# Shaping a minibinder for a bacterial four-helix bundle

An isoleucine stands out from one helix of the target, and side chains from two helices of the binder close around it. The target is a bacterial four-helix bundle protein, and the binder is a 68-residue miniprotein with three helices.

Target sequence: MMDQAPGISRTLSRQLLRSGTSIGANVEEGQASQSRADFVAKYSIACKEARETHYWLRLLSASEIVPTEKLKDLLDEADQLVAILISIVKKCRANNRKGDTKLEA

Starting binder: PPSRAELLRAVRRRVAADDDDDLDDDELRFYGAMIIYAALQIVASVLGDDEKRDEIYRLAEAAYEAHQ

Backbone model:
């Protein structure tokens, strides 16, 4: 029998494609934002999508559809993206609450 | 030049909790471009189709250049 079920592999790939490209879409919208609050909102969505992307990569690994060693670097990069986005959101929220100057960027 | 993994680790270190340091607009623009590029590279790597993967890599480079 084939080593993977085609429907499951296609489903996981579609989910990963959607969540992975949504990271960039939300970052792009945040960069075009005219308010700090909207920037934070878009980057928070990007962070959610990065966590989801990391989850799909872990599911691919756990399901043995893709061997873990082939995913190791991608899993590390997804983890770095999540950490980076969390930190950016935290910094921007702290500055927003401390009376930062909105929209002067 | 640093690898993508080294750049991501450097960005993570810069944005990690040091509450007095605000990120300026040039830094945010650069980090945003790096995030977009890295996310597209992850997607392309999983697709496994060499032609589709190469096309996504080209799109990732174009997005990165547009943010310069």

That isoleucine is the target's Ile84, part of a nonpolar surface that includes Val27, Leu81, Leu85 and Ile88. Every structure here is a computed model and every outcome a prediction, with nothing measured. Each step mutates the baseline, meaning the best design so far, and is compared with it.

## Step 1: L8I/D25N

The pair gives a large predicted loss. Leu8, on binder helix 1, rests against the target's Glu77, Leu81 and Ile84, while Asp25 on helix 2 has no lasting partner. The model cannot place the mutant reliably, so there are no new contacts to read. Isoleucine branches nearer the backbone than leucine and may fit poorly, but its effect cannot be separated from that of D25N.

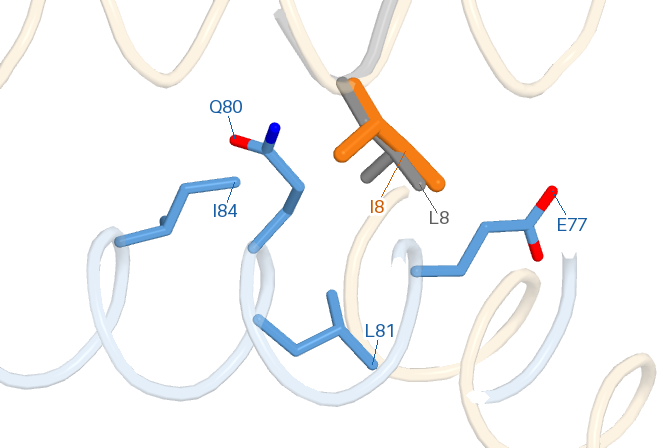
L8I, with the old side chain gray, the new one orange, and target Glu77, Gln80, Leu81 and Ile84 blue. Dashes in these pictures mark polar contacts in a single prediction; the discussion ignores those that don't recur across predictions.

## Step 2: V15L

Predicted affinity is essentially unchanged. Val15 on binder helix 1 meets the target's Ile84, Ser87 and Ile88. Leucine keeps these partners and also reaches Lys91, while binder Arg29 loses a backbone hydrogen bond to target Gln31. The longer side chain seems to fit without a net benefit, and valine stays.

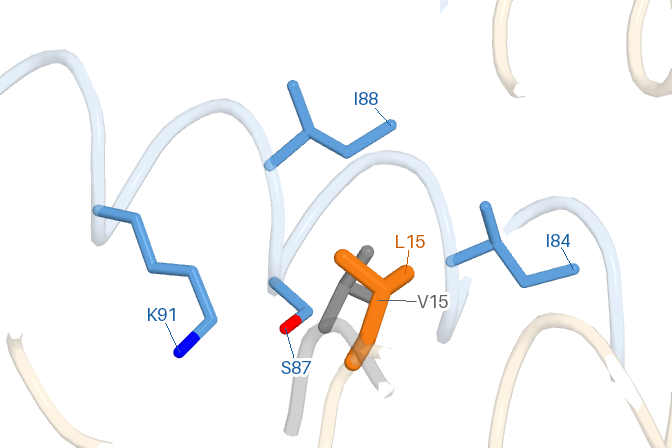
V15L beside target Ile84, Ser87, Ile88 and Lys91.

## Step 3: R4E/R29Q

The modelled interaction gets much weaker. Arg4 on binder helix 1 forms a salt bridge with target Glu77, and glutamate replaces that attraction with two neighbouring negative charges. On helix 2, Gln29 only grazes target Gln31, where Arg29 makes a backbone hydrogen bond. Repulsion is a plausible cause, though either mutation may contribute.

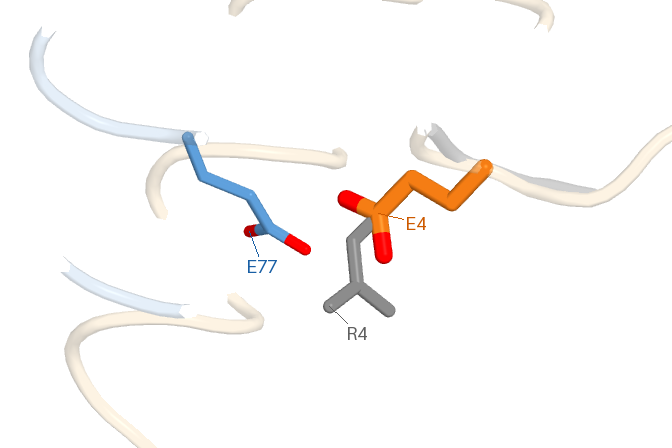
R4E next to target Glu77.

## Step 4: I35T

This mutation is expected to reduce affinity sharply. Ile35 on binder helix 2 nestles against the target's Ile84 and Leu85, and with threonine no dependable complex emerges. Threonine is smaller and brings a hydroxyl into nonpolar surroundings, so the result suggests that this position is a hydrophobic anchor.

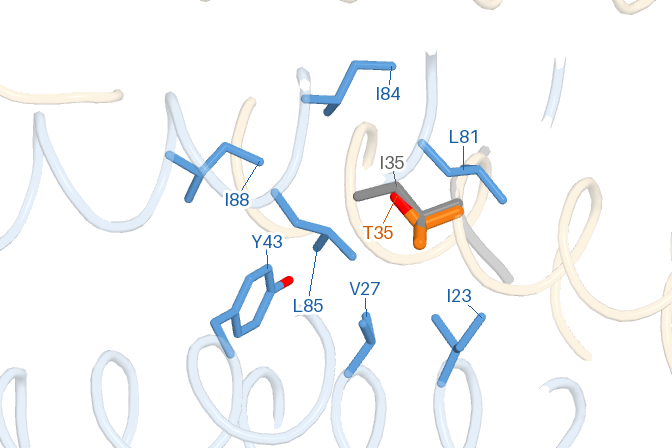
I35T among target residues including Val27, Leu81, Ile84 and Leu85.

## Step 5: K52L

The mutant comes out ahead in the prediction and becomes the baseline. Lys52, on binder helix 3, has no stable contact with the target. Leucine brushes target Leu17, and binder Val46 gains a contact with target Met2. A nonpolar side chain may suit this edge better than a charge, although such light contact explains the gain only in part.

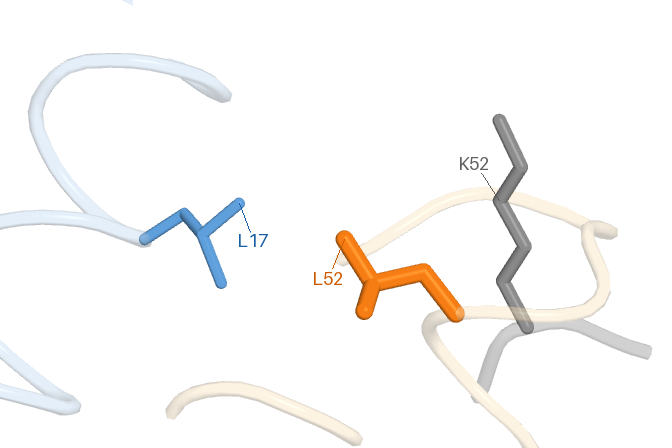
K52L near target Leu17, with the old binder laid onto the new pose.

## Step 6: R4M/A5S

Together these bring a predicted gain, and both are carried forward. On binder helix 1, Met4 gives up the salt bridge to target Glu77 but still lies against that residue. Ala5 only skims Glu77, whereas Ser5 hydrogen-bonds to target Asp76. Nearby packing also shifts, with binder Arg9 reaching target Gln80 and binder Leu8 leaving target Leu81. Neither mutation can be credited alone, but the old salt bridge appears dispensable in this combination.

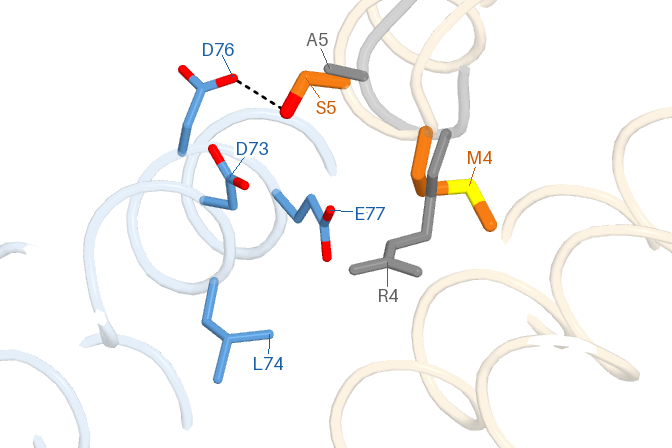
R4M/A5S with target Asp73, Leu74, Asp76 and Glu77.

## Step 7: I35Y/A39Q

By the model, this variant is far less likely to bind. In the baseline, binder Ile35 sits among the target's Val27, Leu81, Ile84 and Leu85, and Ala39, one turn along helix 2, touches target Ile23. The mutant finds no convincing placement. Both replacements are larger and more polar, which probably disrupts a closely packed nonpolar region.

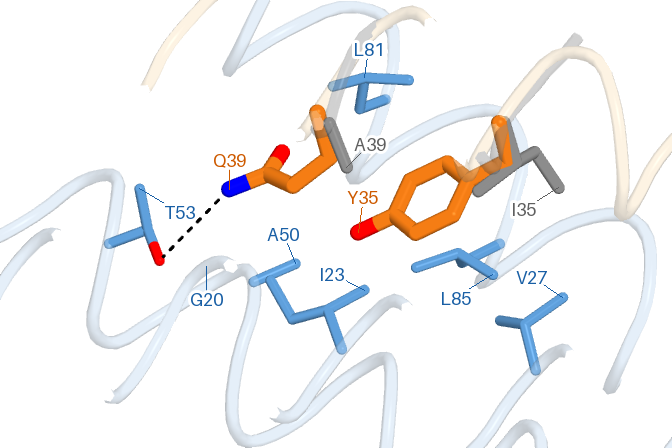
I35Y/A39Q facing target residues including Ile23, Val27, Leu81 and Leu85.

## Step 8: A16W/I35W

A large predicted loss follows. Ala16 on binder helix 1 lies just within reach of target Ser87 and Lys91, while Ile35 occupies the middle of the interface. With two tryptophans, the binding geometry becomes uncertain. Crowding at position 35 would agree with step 7, but both aromatic replacements come with a second mutation.

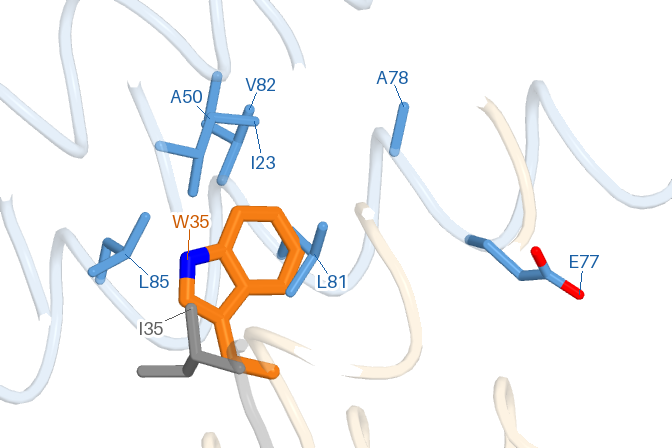
I35W laid onto the earlier design's pose, near target Ile23, Ala78, Leu81 and Leu85.

## Step 9: V15Q/D18Q

This pair comes out behind in the prediction. Binder Val15 now contacts the target's Ser87, Ile88 and Lys91. Glutamine trades that packing for contact with Ile84 and hydrogen bonds involving backbone atoms. In the binder's loop, position 18 keeps its backbone hydrogen bond to Lys91. The new polar contacts may not repay the lost nonpolar cover over Ile88, though D18Q could also matter.

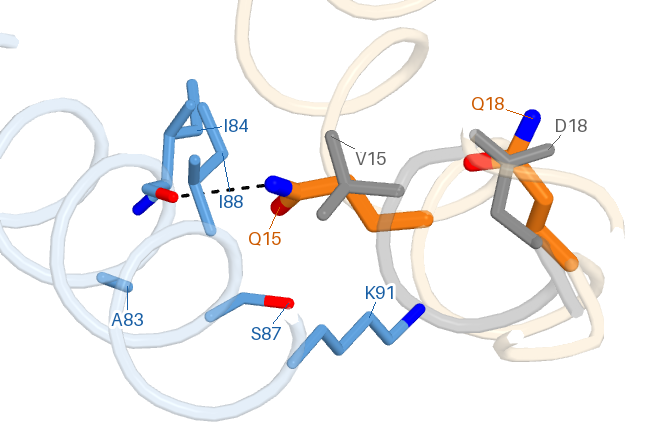
V15Q/D18Q with target Ala83, Ile84, Ser87, Ile88 and Lys91.

## Step 10: V15F

With phenylalanine, the modelled interaction gets weaker. The ring meets the same target residues as valine: Ser87, Ile88 and Lys91. Elsewhere some contacts form, but binder Leu8 loses target Ile84 and binder Ile35 loses target Val27. Since leucine is tolerated in step 2, the bulkier, more rigid ring may be nudging the central packing apart.

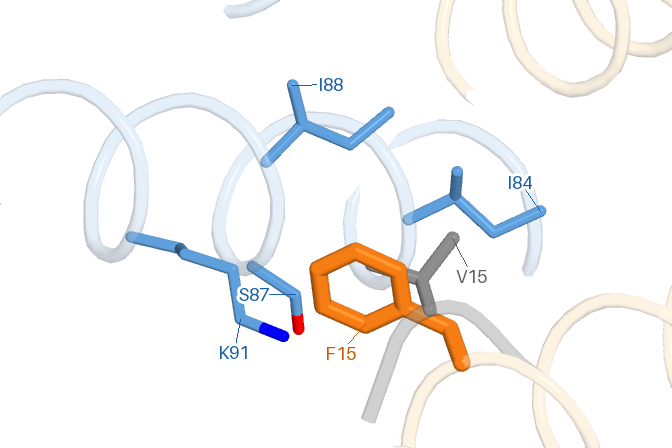
V15F against target Ile84, Ser87, Ile88 and Lys91.

## Step 11: L8W

Tryptophan here is expected to reduce affinity greatly. Binder Leu8 lies across the target's Glu77, Gln80 and Ile84, and Trp8 exchanges Glu77 for Leu81. Binder Met4 also loses Glu77, and binder Arg9 loses both its salt bridge to target Asp76 and its contact with Gln80. The large ring seems to displace the start of helix 1.

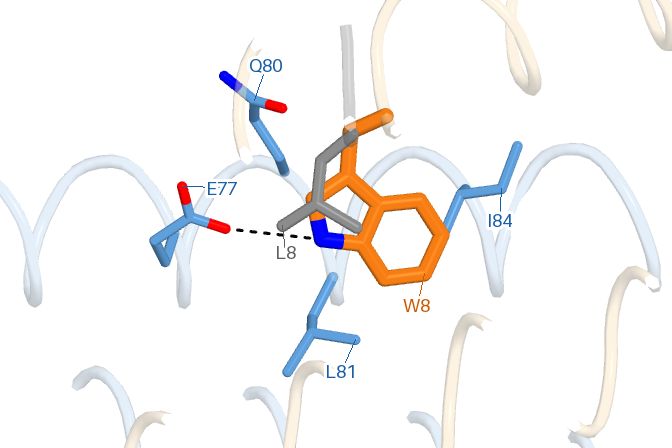
L8W amid target Glu77, Gln80, Leu81 and Ile84.

## Step 12: S5D

The result is a predicted loss. Binder Ser5 hydrogen-bonds to target Asp76, whereas aspartate places a negative charge beside that carboxylate. The salt bridge from binder Arg9 to Asp76 disappears too. Because this mutation is made alone, it supports charge repulsion at this patch more directly than step 3 does.

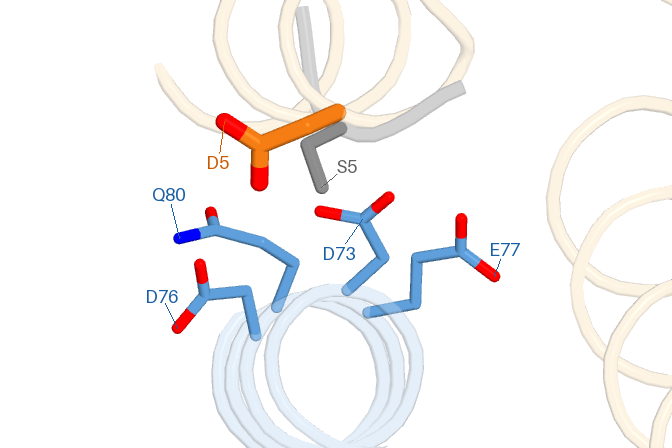
S5D near target Asp73, Asp76, Glu77 and Gln80.

## Step 13: L8W/D21N

The variant falls far behind in the prediction. Binder Trp8 again contacts target Leu81 in place of Glu77, and in the loop, Asn21 lacks the salt bridge that Asp21 makes with target Lys98. L8W alone already produces a large predicted loss, so this step says little about the worth of that bridge.

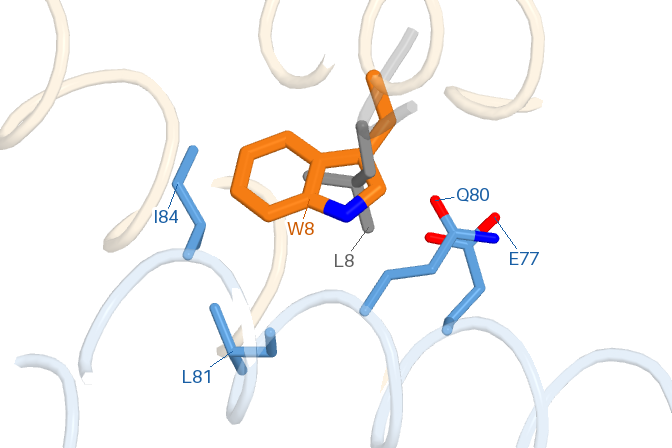
L8W with target Glu77, Gln80, Leu81 and Ile84.

## Step 14: S5H/V46M

The model makes this design less likely to bind. Binder His5 preserves the hydrogen bond to target Asp76 and also leans against it. On helix 2, Val46 touches the target's Ser13, Leu16 and Leu17, but Met46 retains only Leu16. Compact valine may fit this surface better, although histidine could share the blame, as nearby binder Arg9 loses target Gln80.

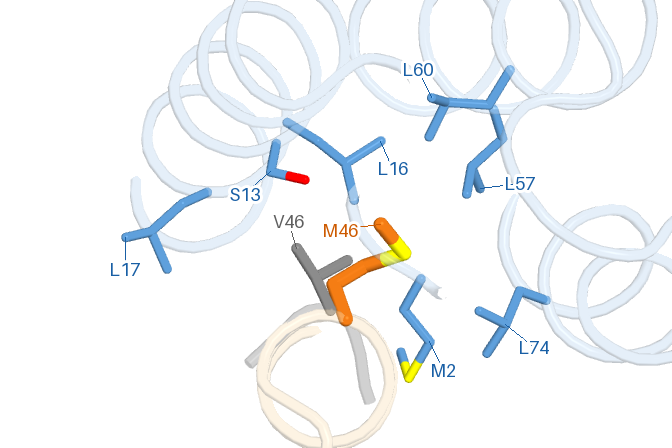
V46M among target residues including Ser13, Leu16 and Leu17.

## Step 15: V11Y/S45Y

The modelled interaction weakens greatly. Val11 on binder helix 1 sits against target Ile84, which Tyr11 hardly reaches. On helix 2, Tyr45 keeps serine's contact with target Leu74 and adds Leu71, while binder Ile42 moves from target Glu77 to Thr53. One or both rings may disturb how the helices sit, outweighing the added contact.

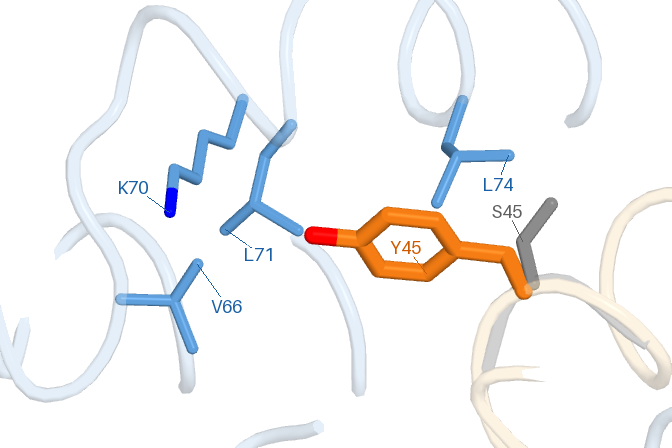
S45Y beside target Val66, Lys70, Leu71 and Leu74.

## Step 16: I36R/Q41H

These mutations are expected to enhance affinity, and both join the baseline. Ile36 on binder helix 2 touches target Val27 and Glu28. Arginine lies along Gly24 and Val27 and forms a salt bridge with Glu28, its hydrocarbon stem and charged tip matching a mixed surface. Binder His41 hydrogen-bonds to target Glu77, which Gln41 only brushes. Either change could account for the gain, which comes even though binder Arg53 approaches the like-charged target Lys70.

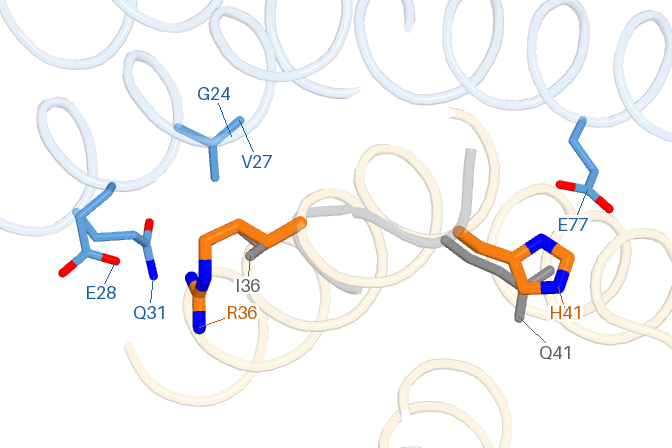
I36R/Q41H with target Gly24, Val27, Glu28, Gln31 and Glu77.

## Step 17: D18W/D19Q

The prediction comes out about level, so the baseline stands. In the binder's loop, Trp18 keeps the backbone hydrogen bond to target Lys91 and adds packing against Ile88, Lys91 and Cys92. Position 19 has no regular partner before or after. Binder Val15 and Leu23 both lose Lys91, so tryptophan may simply exchange one set of contacts for another.

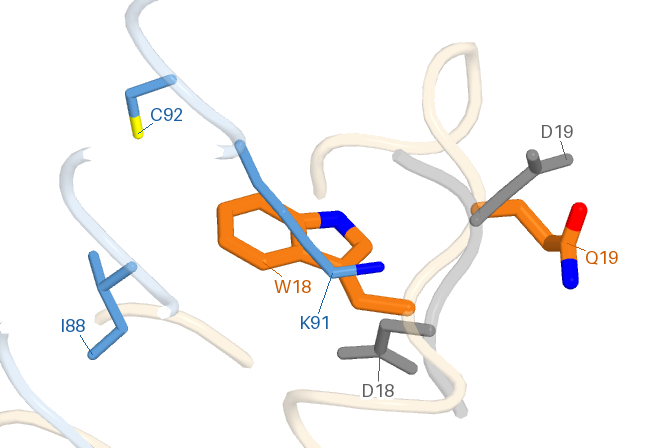
D18W/D19Q near target Ile88, Lys91 and Cys92.

## Step 18: A38D/S45P

This combination yields a predicted loss. Ala38 on binder helix 2 touches target Leu81, whereas aspartate puts a negative charge near target Glu77. Binder Pro45 keeps serine's contact with target Leu74, but proline lacks the backbone amide hydrogen that helps hold a helix together. Repulsion and helix strain are both reasonable explanations.

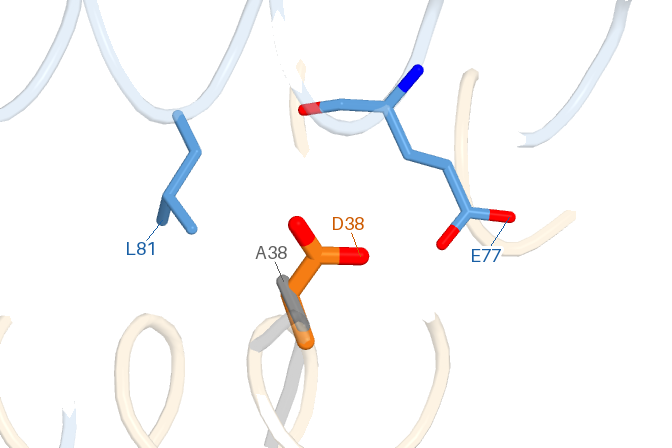
A38D beside target Glu77 and Leu81.

## Step 19: A38G/L47M

Modelled binding stays much the same, and neither mutation is kept. Binder Gly38 has only faint contact with target Glu77 and Leu81, while binder Leu8 picks up Leu81, perhaps making up for alanine's missing methyl group. Further along helix 2, Met47 grazes target Leu17 just as Leu47 does.

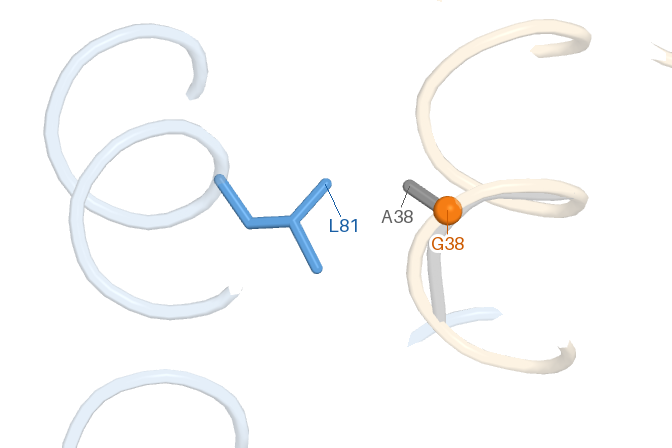
A38G next to target Leu81.

## The final design

The best design is the baseline from step 16. It carries R4M/A5S/I36R/Q41H/K52L, comes out far ahead of the starting binder in the prediction, and has a confidently modelled interface.

Final binder: PPSMSELLRAVRRRVAADDDDDLDDDELRFYGAMIRYAALHIVASVLGDDELRDEIYRLAEAAYEAHQ

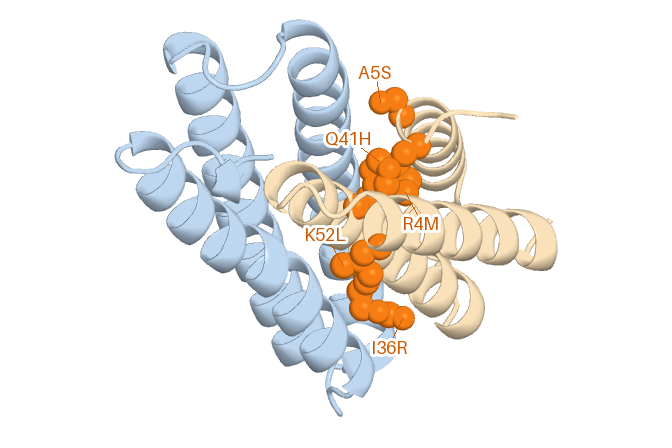
The whole final complex, with the target pale blue, the binder pale orange, and side chains that differ from the start as orange spheres.

## What this target wants from a binder

At the centre, the predictions favor nonpolar side chains of moderate size. The clearest cases are binder Ile35, among the target's Val27, Leu81, Ile84 and Leu85, and binder Leu8, across Glu77, Gln80 and Ile84. Binder position 15 accepts valine or leucine over target Ile88. Evidence from paired mutations, which is less certain, supports keeping the binder's Val11, Ala39 and Val46, with a small uncharged residue at 38.

Around this centre, the predictions favor partners for the target's acidic residues: binder Ser5 for Asp76, His41 for Glu77 and Arg36 for Glu28, along with Met4 lying against Glu77. These arrive in pairs, so their individual shares are unknown. Binder Leu52, near target Leu17, gives a predicted gain on its own.

The models disfavor negative charge facing the target's Asp76 and Glu77, most clearly at binder position 5 and probably at 4 and 38. They also disfavor threonine at 35, tryptophan at 8 and phenylalanine at 15, and possibly aromatic rings at 11 and 35. Overall, they favor keeping the compact aliphatic centre intact and adding complementary contacts around its edge.